A histidine on a helix of thiopurine S-methyltransferase, from Pseudomonas syringae pv. tomato, marks the site approached by a 76-residue minibinder. Its ring offers both a packing surface and hydrogen bonds. All structures and binding effects here are computed predictions, not laboratory measurements.

Target: MHADFWQQRWRAGQIGFHQAQVNQDLQQYWPRLGLAPEARVLVPLCGKSQDMSWLIGQGCHVVGAELSETAVESYFSEHGVQPQITRQGDFSVYAAPGIEIWCGDFFALTSQDIGHCTAFYDRAALIALPADLRERYVQQLEALMPRECNGLLITLDYDQSRLEGPPFSVPPTWLQAFVSGNWNITKVGEHDALHSSPKALKAGVERLDEQVYVLARKLR

Starting binder: MLEKKVKIAIEYLEELHKEHPKYPKSLAEDFLKYYRSSDPKERTPEGLAKILRRFFSENGYDYIHLGILLRKLRKQ

Co-folded model of the target and the binder:
């Protein structure tokens, strides 16, 4: 059901949270992760995000996960790059220098599939998920990532009663309840995103904060 | 060394225009001028990657093609 929901939106071109340009918080805060050259970076629910291209240009190897074949095909065609496409179980894997996108169900991925990803980038992934999937997502992300890893997470904080998602509100209290047990969470940025959100303005939302976190997996 | 890596970059940028006409015909020449105007301290094998990133960023060029080039340079 939830997978069909996202597939229908991509097929209909209903990708209202897709950004045409590279996210500025990514560019500002990504260096704080201090990654080794050519680190593998997991980008869950990546769509056709230009952020992946920016990461490739930083020297990273991007490992994307995306359910929509339309989105994955659009990413490569819009960049004029011919990927090599292979089958791996229920995934179609689209690969080119510096990037591989696993087209299929994110929840079916294993750490063996994606290899040793020392970082993740979450923008428009966690906040795209309805409440019953967010906890599963965090658990899946933890299962995919190695013991020593970090990530950049971008969330929205607003009164969810005023605006039906997606994107959903994922406030700091939620992160404290469901993420802080296994991750050290450092807020590195926050800014008012209300007036750049026509949907929120129409809905009468009075405050919409975009919040940026660096996550580091707790030692055990 | 550095001279070999710069030559590889120029050759790639020449081919890039042929493969993707959205890039100007002068792409390789524009980079060479940009490289020659850069801080001499950055003209090292390690610095070339920084110069290329800056060139692509300032011109709004596609980072996926930059990434392909950087991988070619690293193998040298």
């Amino acid at each position: 059901m939830h997978a069909d929901f996202w597939q229908q939106r991509w097929r209909a071109g209903q990708i209202g949270f897709h950004q045409a340009q590279v996210n500025q918080d990514l560019q500002q805060y990504w260096p704080r992760l201090g990654l080794a050259p050519e680190a593998r970076v997991l980008v869950p629910l990546c769509g056709k995000s230009q952020d992946m291209s920016w990461l490739i240009g930083q020297g990273c190897h991007v490992v994307g996960a995306e359910l929509s074949e339309t989105a994955v095909e659009s990413y490569f065609s819009e960049h004029g790059v011919q990927p090599q496409i292979t089958r791996q179980g229920d995934f179609s894997v689209y690969a080119a220098p510096g990037i591989e996108i696993w087209c299929g169900d994110f929840f079916a991925l294993t750490s063996q599939d994606i290899g040793h990803c020392t970082a993740f980038y979450d923008r428009a992934a966690l906040i795209a998920l309805p409440a019953d999937l967010r906890e599963r997502y965090v658990q899946q992300l933890e299962a995919l990532m190695p013991r020593e890893c970090n990530g950049l997470l971008i969330t929205l904080d607003y009164d969810q009663s005023r605006l039906e998602g997606p994107p959903f509100s994922v406030p700091p209290t939620w992160l404290q309840a469901f993420v802080s047990g296994n991750w050290n969470i450092t807020k590195v940025g926050e800014h008012d995103a209300l007036h750049s959100s026509p949907k929120a303005l129409k809905a009468g939302v009075e405050r919409l904060d975009e919040q940026v976190y660096v996550l580091a997996r707790k030692l055990r | 060394m550095l001279e070999k890596k710069v030559k590889i970059a120029i050759e790639y940028l020449e081919e890039l225009h042929k493969e993707h006409p959205k890039y100007p015909k002068s792409l390789a020449e524009d980079f060479l001028k940009y490289y020659r105007s850069s801080d001499p301290k950055e003209r090292t094998p390690e610095g070339l990657a920084k110069i290329l990133r800056r060139f692509f960023s300032e011109n709004g060029y596609d980072y996926i093609h930059l990434g392909i080039l950087l991988r070619k340079l690293r193998k040298q």

Each trial mutates the parent, the best design so far. Residues belong to the binder unless assigned to the target.

Trial 1 is His20→Leu/Arg53→Asn/Leu66→Met/Arg71→Leu. Loop residue His20 rests on target Gly80, and Arg53 in helix 3 hydrogen-bonds to the backbone of target Gly57 and Gln58. In helix 4, Leu66 meets target Gly57, and Arg71 target Pro97 and Gly98. True or false: this variant is predicted to bind less tightly than the parent?

Result: True, far less tightly, and no reliable pose emerges. Asparagine may be too short for arginine's hydrogen bonds, though any of the four mutations could be responsible.

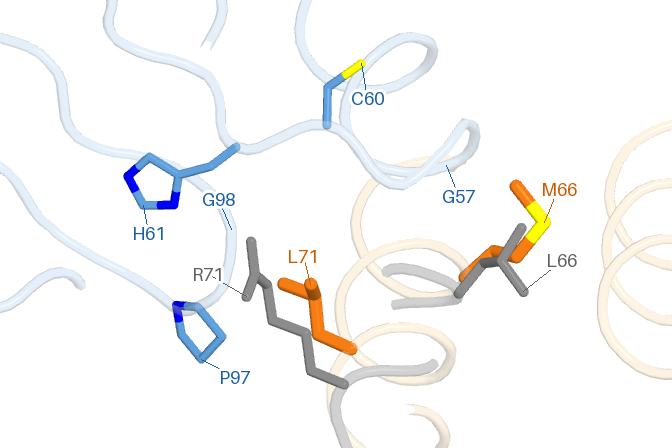
Arg71→Leu and Leu66→Met, with old side chains gray and new ones orange, beside target Gly57, Pro97 and Gly98 in blue. The close-ups each come from a single predicted structure, whose polar contacts are dashed; the description keeps to bonds found in a majority of the models.

Trial 2, Tyr63→Leu/Ile64→Leu/His65→Tyr/Leu66→His, changes helix 4. Tyr63 lies against target Ser53 and Trp54, Ile64 against target Ile56, His79 and Val81, and Leu66 against target Gly57. His65 hydrogen-bonds to the backbone of target His79. Would these mutations tighten or loosen the predicted grip?

Result: Loosen it greatly. The binder cannot be placed with confidence, suggesting that this stretch depends on side-chain shape.

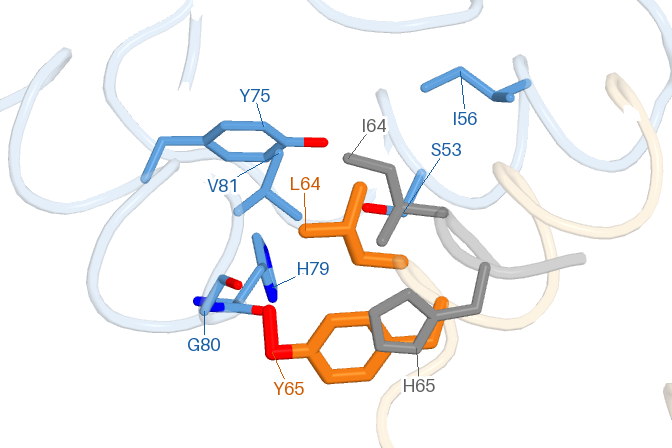
Ile64→Leu and His65→Tyr with target Ile56, His79 and Val81.

Trial 3, Lys22→Glu/Ile64→Tyr, reverses a loop charge that has no steady partner and enlarges the residue facing target Ile56, His79 and Val81. Would this variant bind more weakly than the parent, or more strongly?

Result: Probably neither; the predictions are roughly equal. In a shifted pose, Tyr64 keeps those contacts, adds target Tyr75 and hydrogen-bonds to the backbone of target Pro97, while Glu22 grazes target Phe17. Lost contacts with target Trp54 and Gln58 may offset the gains.

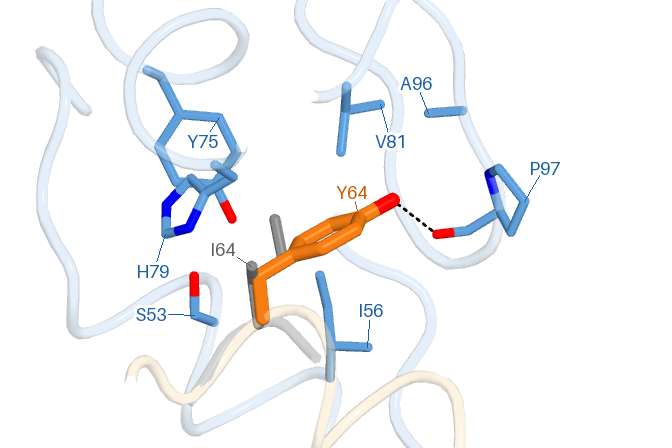
Ile64→Tyr with target Tyr75, His79 and Pro97, the old binder overlaid on the new pose.

Trial 4 is Ile64→Val/His65→Val/Leu66→Ser/Leu70→Tyr. Ile64 and His65 both engage target His79, while Leu66 covers target Gly57 and Leu70 just brushes it. Relative to the parent, would you expect higher or lower binding?

Result: Much lower, most likely, with no dependable pose. Shrinking three neighboring side chains plausibly costs packing and a hydrogen bond.

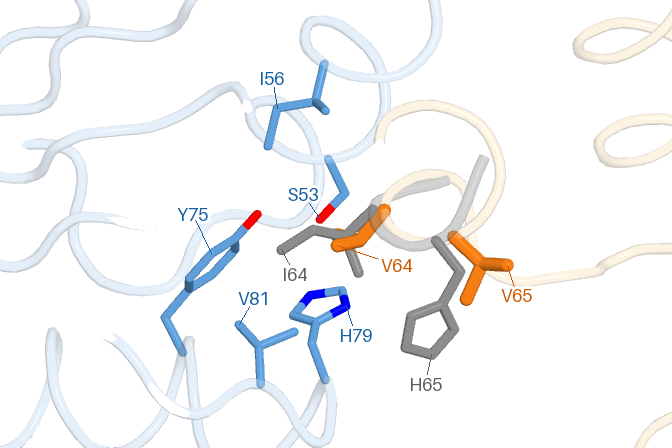
Ile64→Val and His65→Val with target Ile56, His79 and Val81.

Trial 5, His20→Phe/Lys22→Glu/Arg36→Asn/Ile64→Tyr, repeats trial 3 and also replaces His20, on target Gly80, and Arg36, which has no steady contact from helix 2. True or false: this variant is predicted to bind less tightly than the parent?

Result: False; it is predicted to bind far more tightly and becomes the parent. Phe20 stays on target Gly80, Glu22 meets target Phe17, and Tyr64 reaches the target's Ile99 and Pro97 backbone. The pose shifts, and target Gln19 gains hydrogen bonds with Tyr63 and the backbones of Phe56 and Tyr61, which may explain the gain. Comparison with trial 3 implicates Phe20, Asn36 or both, perhaps in concert with the other mutations.

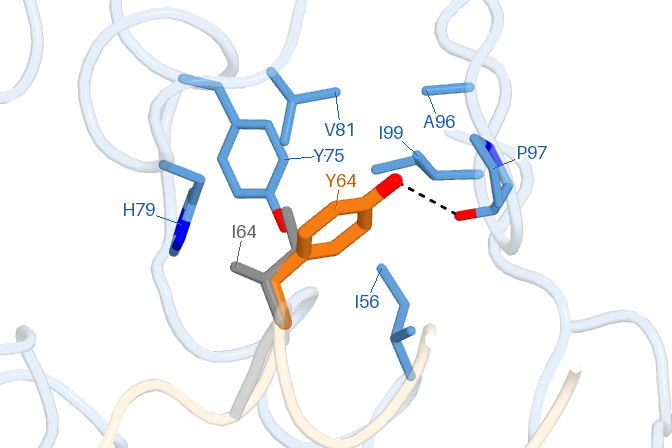
Ile64→Tyr with target His79, Pro97 and Ile99, the old binder overlaid on the new pose.

Trial 6 is Tyr61→Leu/Tyr63→Pro/Tyr64→Ile. Loop residue Tyr61 leans on target Phe17, Tyr63 spans target Gln19, Val22, Ser53 and Trp54, and Tyr64 bonds to target Pro97. Would these mutations tighten or loosen the modelled grip?

Result: Loosen it sharply. The pose moves, Leu61 makes only glancing contacts, and all three positions lose their hydrogen bonds. Neither proline nor isoleucine has tyrosine's reach or hydroxyl, which probably contributes.

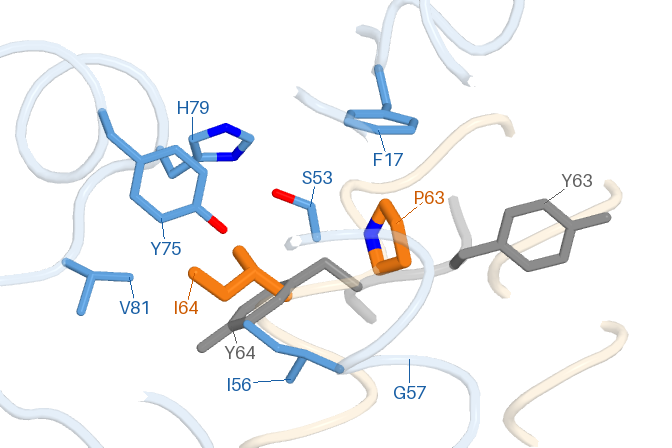
Tyr64→Ile and Tyr63→Pro with target Phe17, Ser53 and His79.

Trial 7 is Ser57→Glu/Tyr63→Phe/Tyr64→Ile. Ser57 in helix 3 skims target Gln19, and the tyrosines bond to target Gln19 and Pro97, respectively. Would predicted binding be weaker or stronger?

Result: Far weaker, most likely. Phe63 retains much of the packing, but both tyrosines' hydrogen bonds disappear, as does that of His65. Glu57 only brushes target Gln19 and Gln27. The hydroxyls seem valuable, although neither is tested alone.

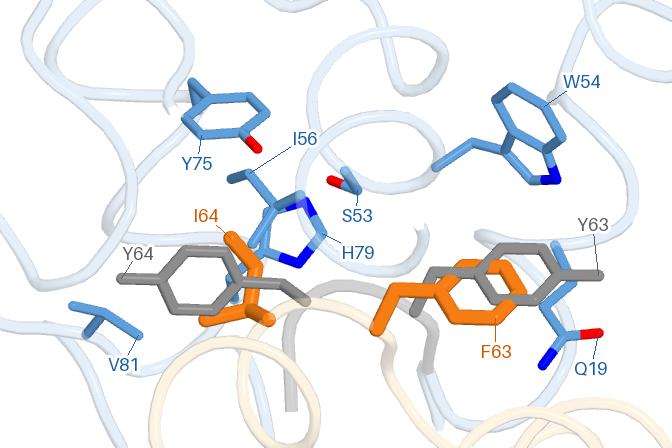
Tyr64→Ile and Tyr63→Phe with target Gln19, Trp54 and His79.

Trial 8 is Glu22→Trp/His65→Ser/Arg74→Asp. Glu22 touches target Phe17, His65 bonds to target His79, and Arg74 in helix 4 forms a salt bridge with target Glu38. Would these mutations be expected to raise or lower binding?

Result: Lower it greatly, most likely. Trp22 finds target Arg11, Ala12 and Ile15, but Ser65 loses steady contact and Asp74 puts a negative charge beside target Glu38. That repulsion and the lost bonds probably outweigh the new packing.

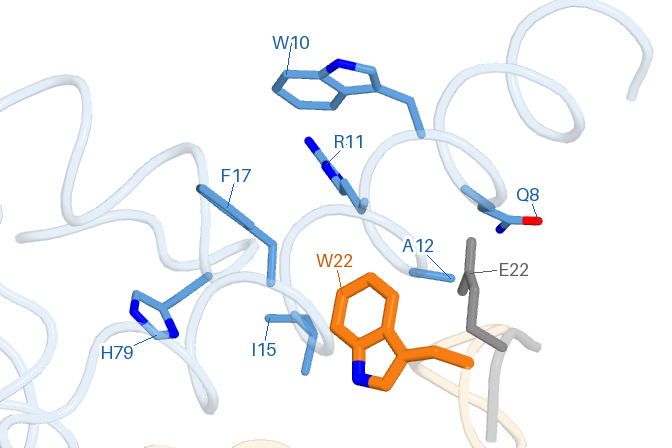
Glu22→Trp with target Arg11, Ala12, Ile15 and Phe17.

Trial 9, Leu2→Ala/Ile8→Thr/Ala28→Pro, changes residues in helices 1 and 2 that have no lasting contact with the target. True or false: this variant is predicted to bind less tightly than the parent?

Result: False; predicted binding is tighter, and this becomes the parent. The new residues make no steady contact either, but Glu22 and Tyr23 now settle against target Ile15. Their loop may be repositioned indirectly, though the contacts do not show how.

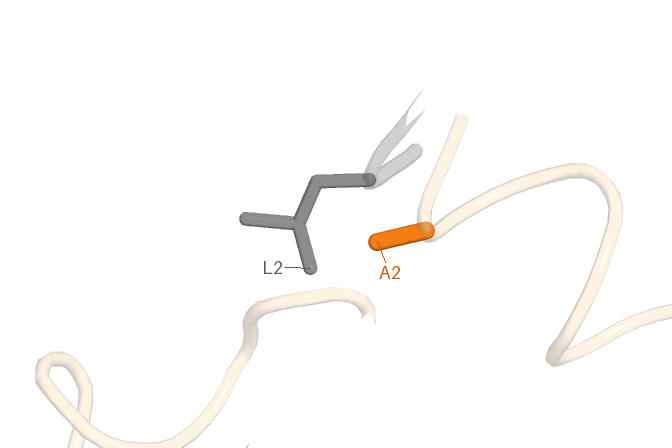
Leu2→Ala, with no target residue near enough to draw.

Trial 10 is Tyr23→Lys/Gly60→Thr/Tyr64→Ser. Tyr23 rests on target Ile15, loop residue Gly60 shares a backbone hydrogen bond with target Gly16, and Tyr64 sits among target Ile56, His79, Val81 and Ile99. Would the computed grip tighten or loosen?

Result: It loosens severely, leaving no trustworthy pose. Serine is probably too small for that largely nonpolar patch, and threonine may resist a backbone shape that glycine allows.

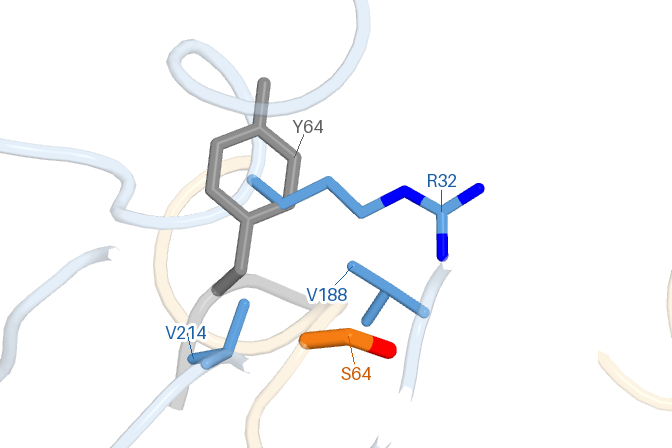
Tyr64→Ser with target Arg32, Val188 and Val214, the old binder overlaid on the new pose.

Trial 11, Pro21→Asp/Tyr61→Trp, alters two loops. Pro21 has no steady partner, while Tyr61 now lies on target Ile15 and bonds through its backbone to target Gln19. Would this variant be predicted to bind more weakly or more strongly?

Result: More weakly, most likely. Asp21 forms a salt bridge with target Arg11 but sits near the like charge of target Asp4. Trp61 keeps the backbone bond without the packing, and nearby bonds to target Gly16 and His18 vanish, perhaps because the larger ring disturbs its loop.

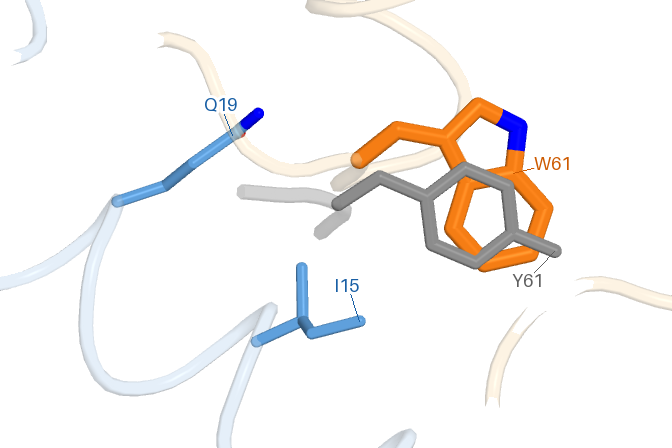
Tyr61→Trp with target Ile15 and Gln19.

Trial 12 is Tyr61→Ile/Asp62→Leu/Tyr63→Pro. Both tyrosines bond to target Gln19, and between them Asp62 bonds to target His18 and His79. Relative to the parent, would you expect binding to rise or fall?

Result: Fall steeply, most likely, with no convincing placement on the target. Leucine cannot accept hydrogen bonds from histidines as aspartate's side chain can, so this stretch has presumably become too nonpolar for its partners.

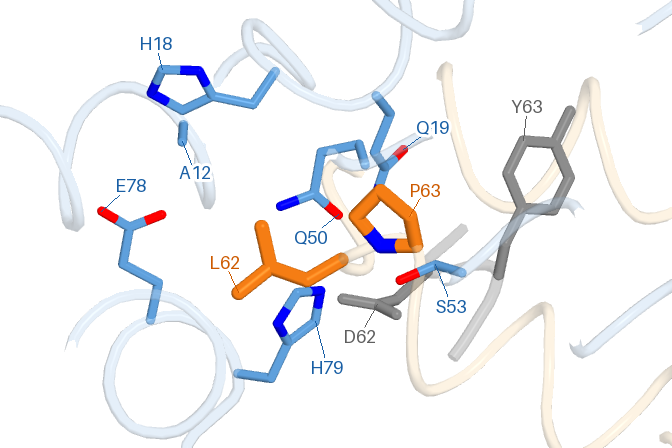
Tyr63→Pro and Asp62→Leu with target His18, Gln19 and His79.

Trial 13 is Ser26→Gly/Tyr63→Gln/Tyr64→Ile. Loop residue Ser26 has no steady contact, whereas the tyrosines hold target Gln19 and Pro97. True or false: this variant is predicted to bind less tightly than the parent?

Result: True, by a wide margin. In a shifted pose, Gln63 keeps only target Ser53 and Trp54, Ile64 misses target Pro97 and Ile99, and Gly26 stays unengaged. Polarity alone apparently cannot reproduce the contacts of Tyr63.

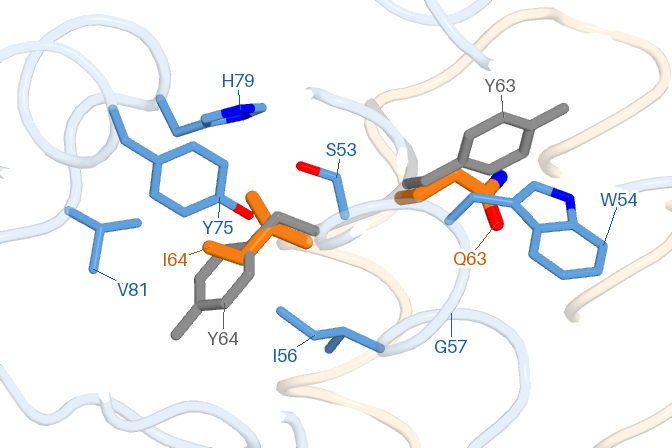
Tyr64→Ile and Tyr63→Gln with target Ser53, Trp54 and His79.

Trial 14 is His17→Gln/Leu70→Ile. His17 in helix 1 has no regular partner, and Leu70 in helix 4 grazes target Gly57. Would these mutations tighten or loosen the predicted grip?

Result: Tighten it slightly, and both are kept. Gln17 remains unengaged, Ile70 brushes target Gly57 and Gly59, and Arg74 gains packing and a hydrogen bond at the backbone of target Gly59. A small adjustment of helix 4 may be responsible.

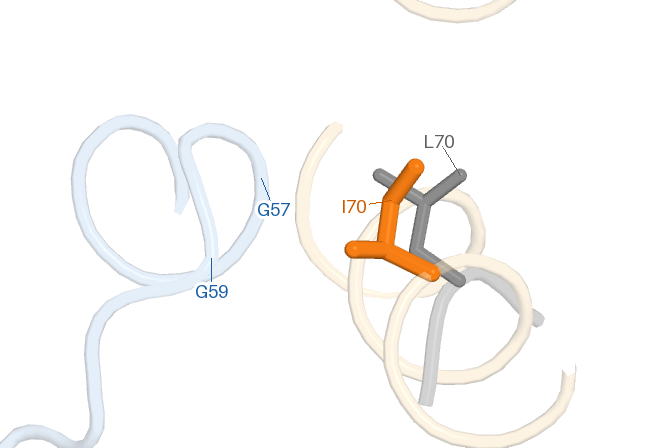
Leu70→Ile with target Gly57 and Gly59.

The best design overall carries the mutations of trials 5, 9 and 14 and is predicted to bind far better than the start, with a confidently modelled interface.

Final binder: MAEKKVKTAIEYLEELQKEFPEYPKSLPEDFLKYYNSSDPKERTPEGLAKILRRFFSENGYDYYHLGILIRKLRKQ

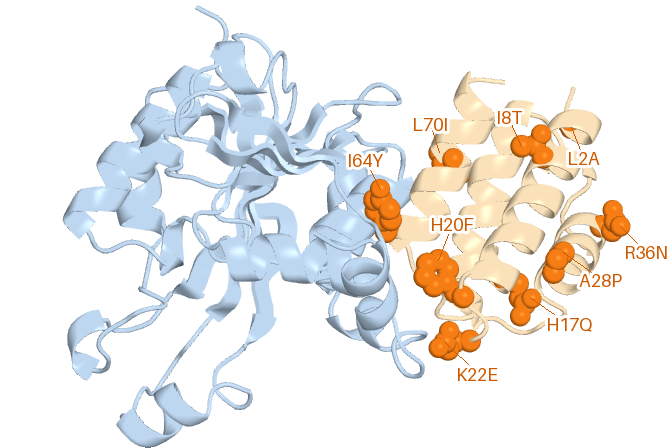
The final complex, with the target pale blue, the binder pale orange and side chains that differ from the start as orange spheres.

What, then, does this target want? The predictions favor an interface centered on the start of helix 4 and the loop before it. Tyrosine suits position 63, where it packs and bonds to target Gln19, and position 64, where it covers the patch around target His79 and reaches the backbone of target Pro97, although introducing Tyr64 does not guarantee a gain. Asp62 and His65 supply hydrogen bonds to the target's histidines, while Gly60 and Tyr61 present their backbones to target Gly16 and Gln19.

Around that center, the favored designs have long, positive side chains at 53, 71 and 74, the last paired with target Glu38, along with leucine at 66 and aromatic rings at 20 and 23. Since every trial combines mutations, the cautions are inferences: avoid shrinking the central tyrosines or removing their hydroxyls, making position 62 nonpolar, enlarging residues 60 and 61, or placing an acid beside target Glu38.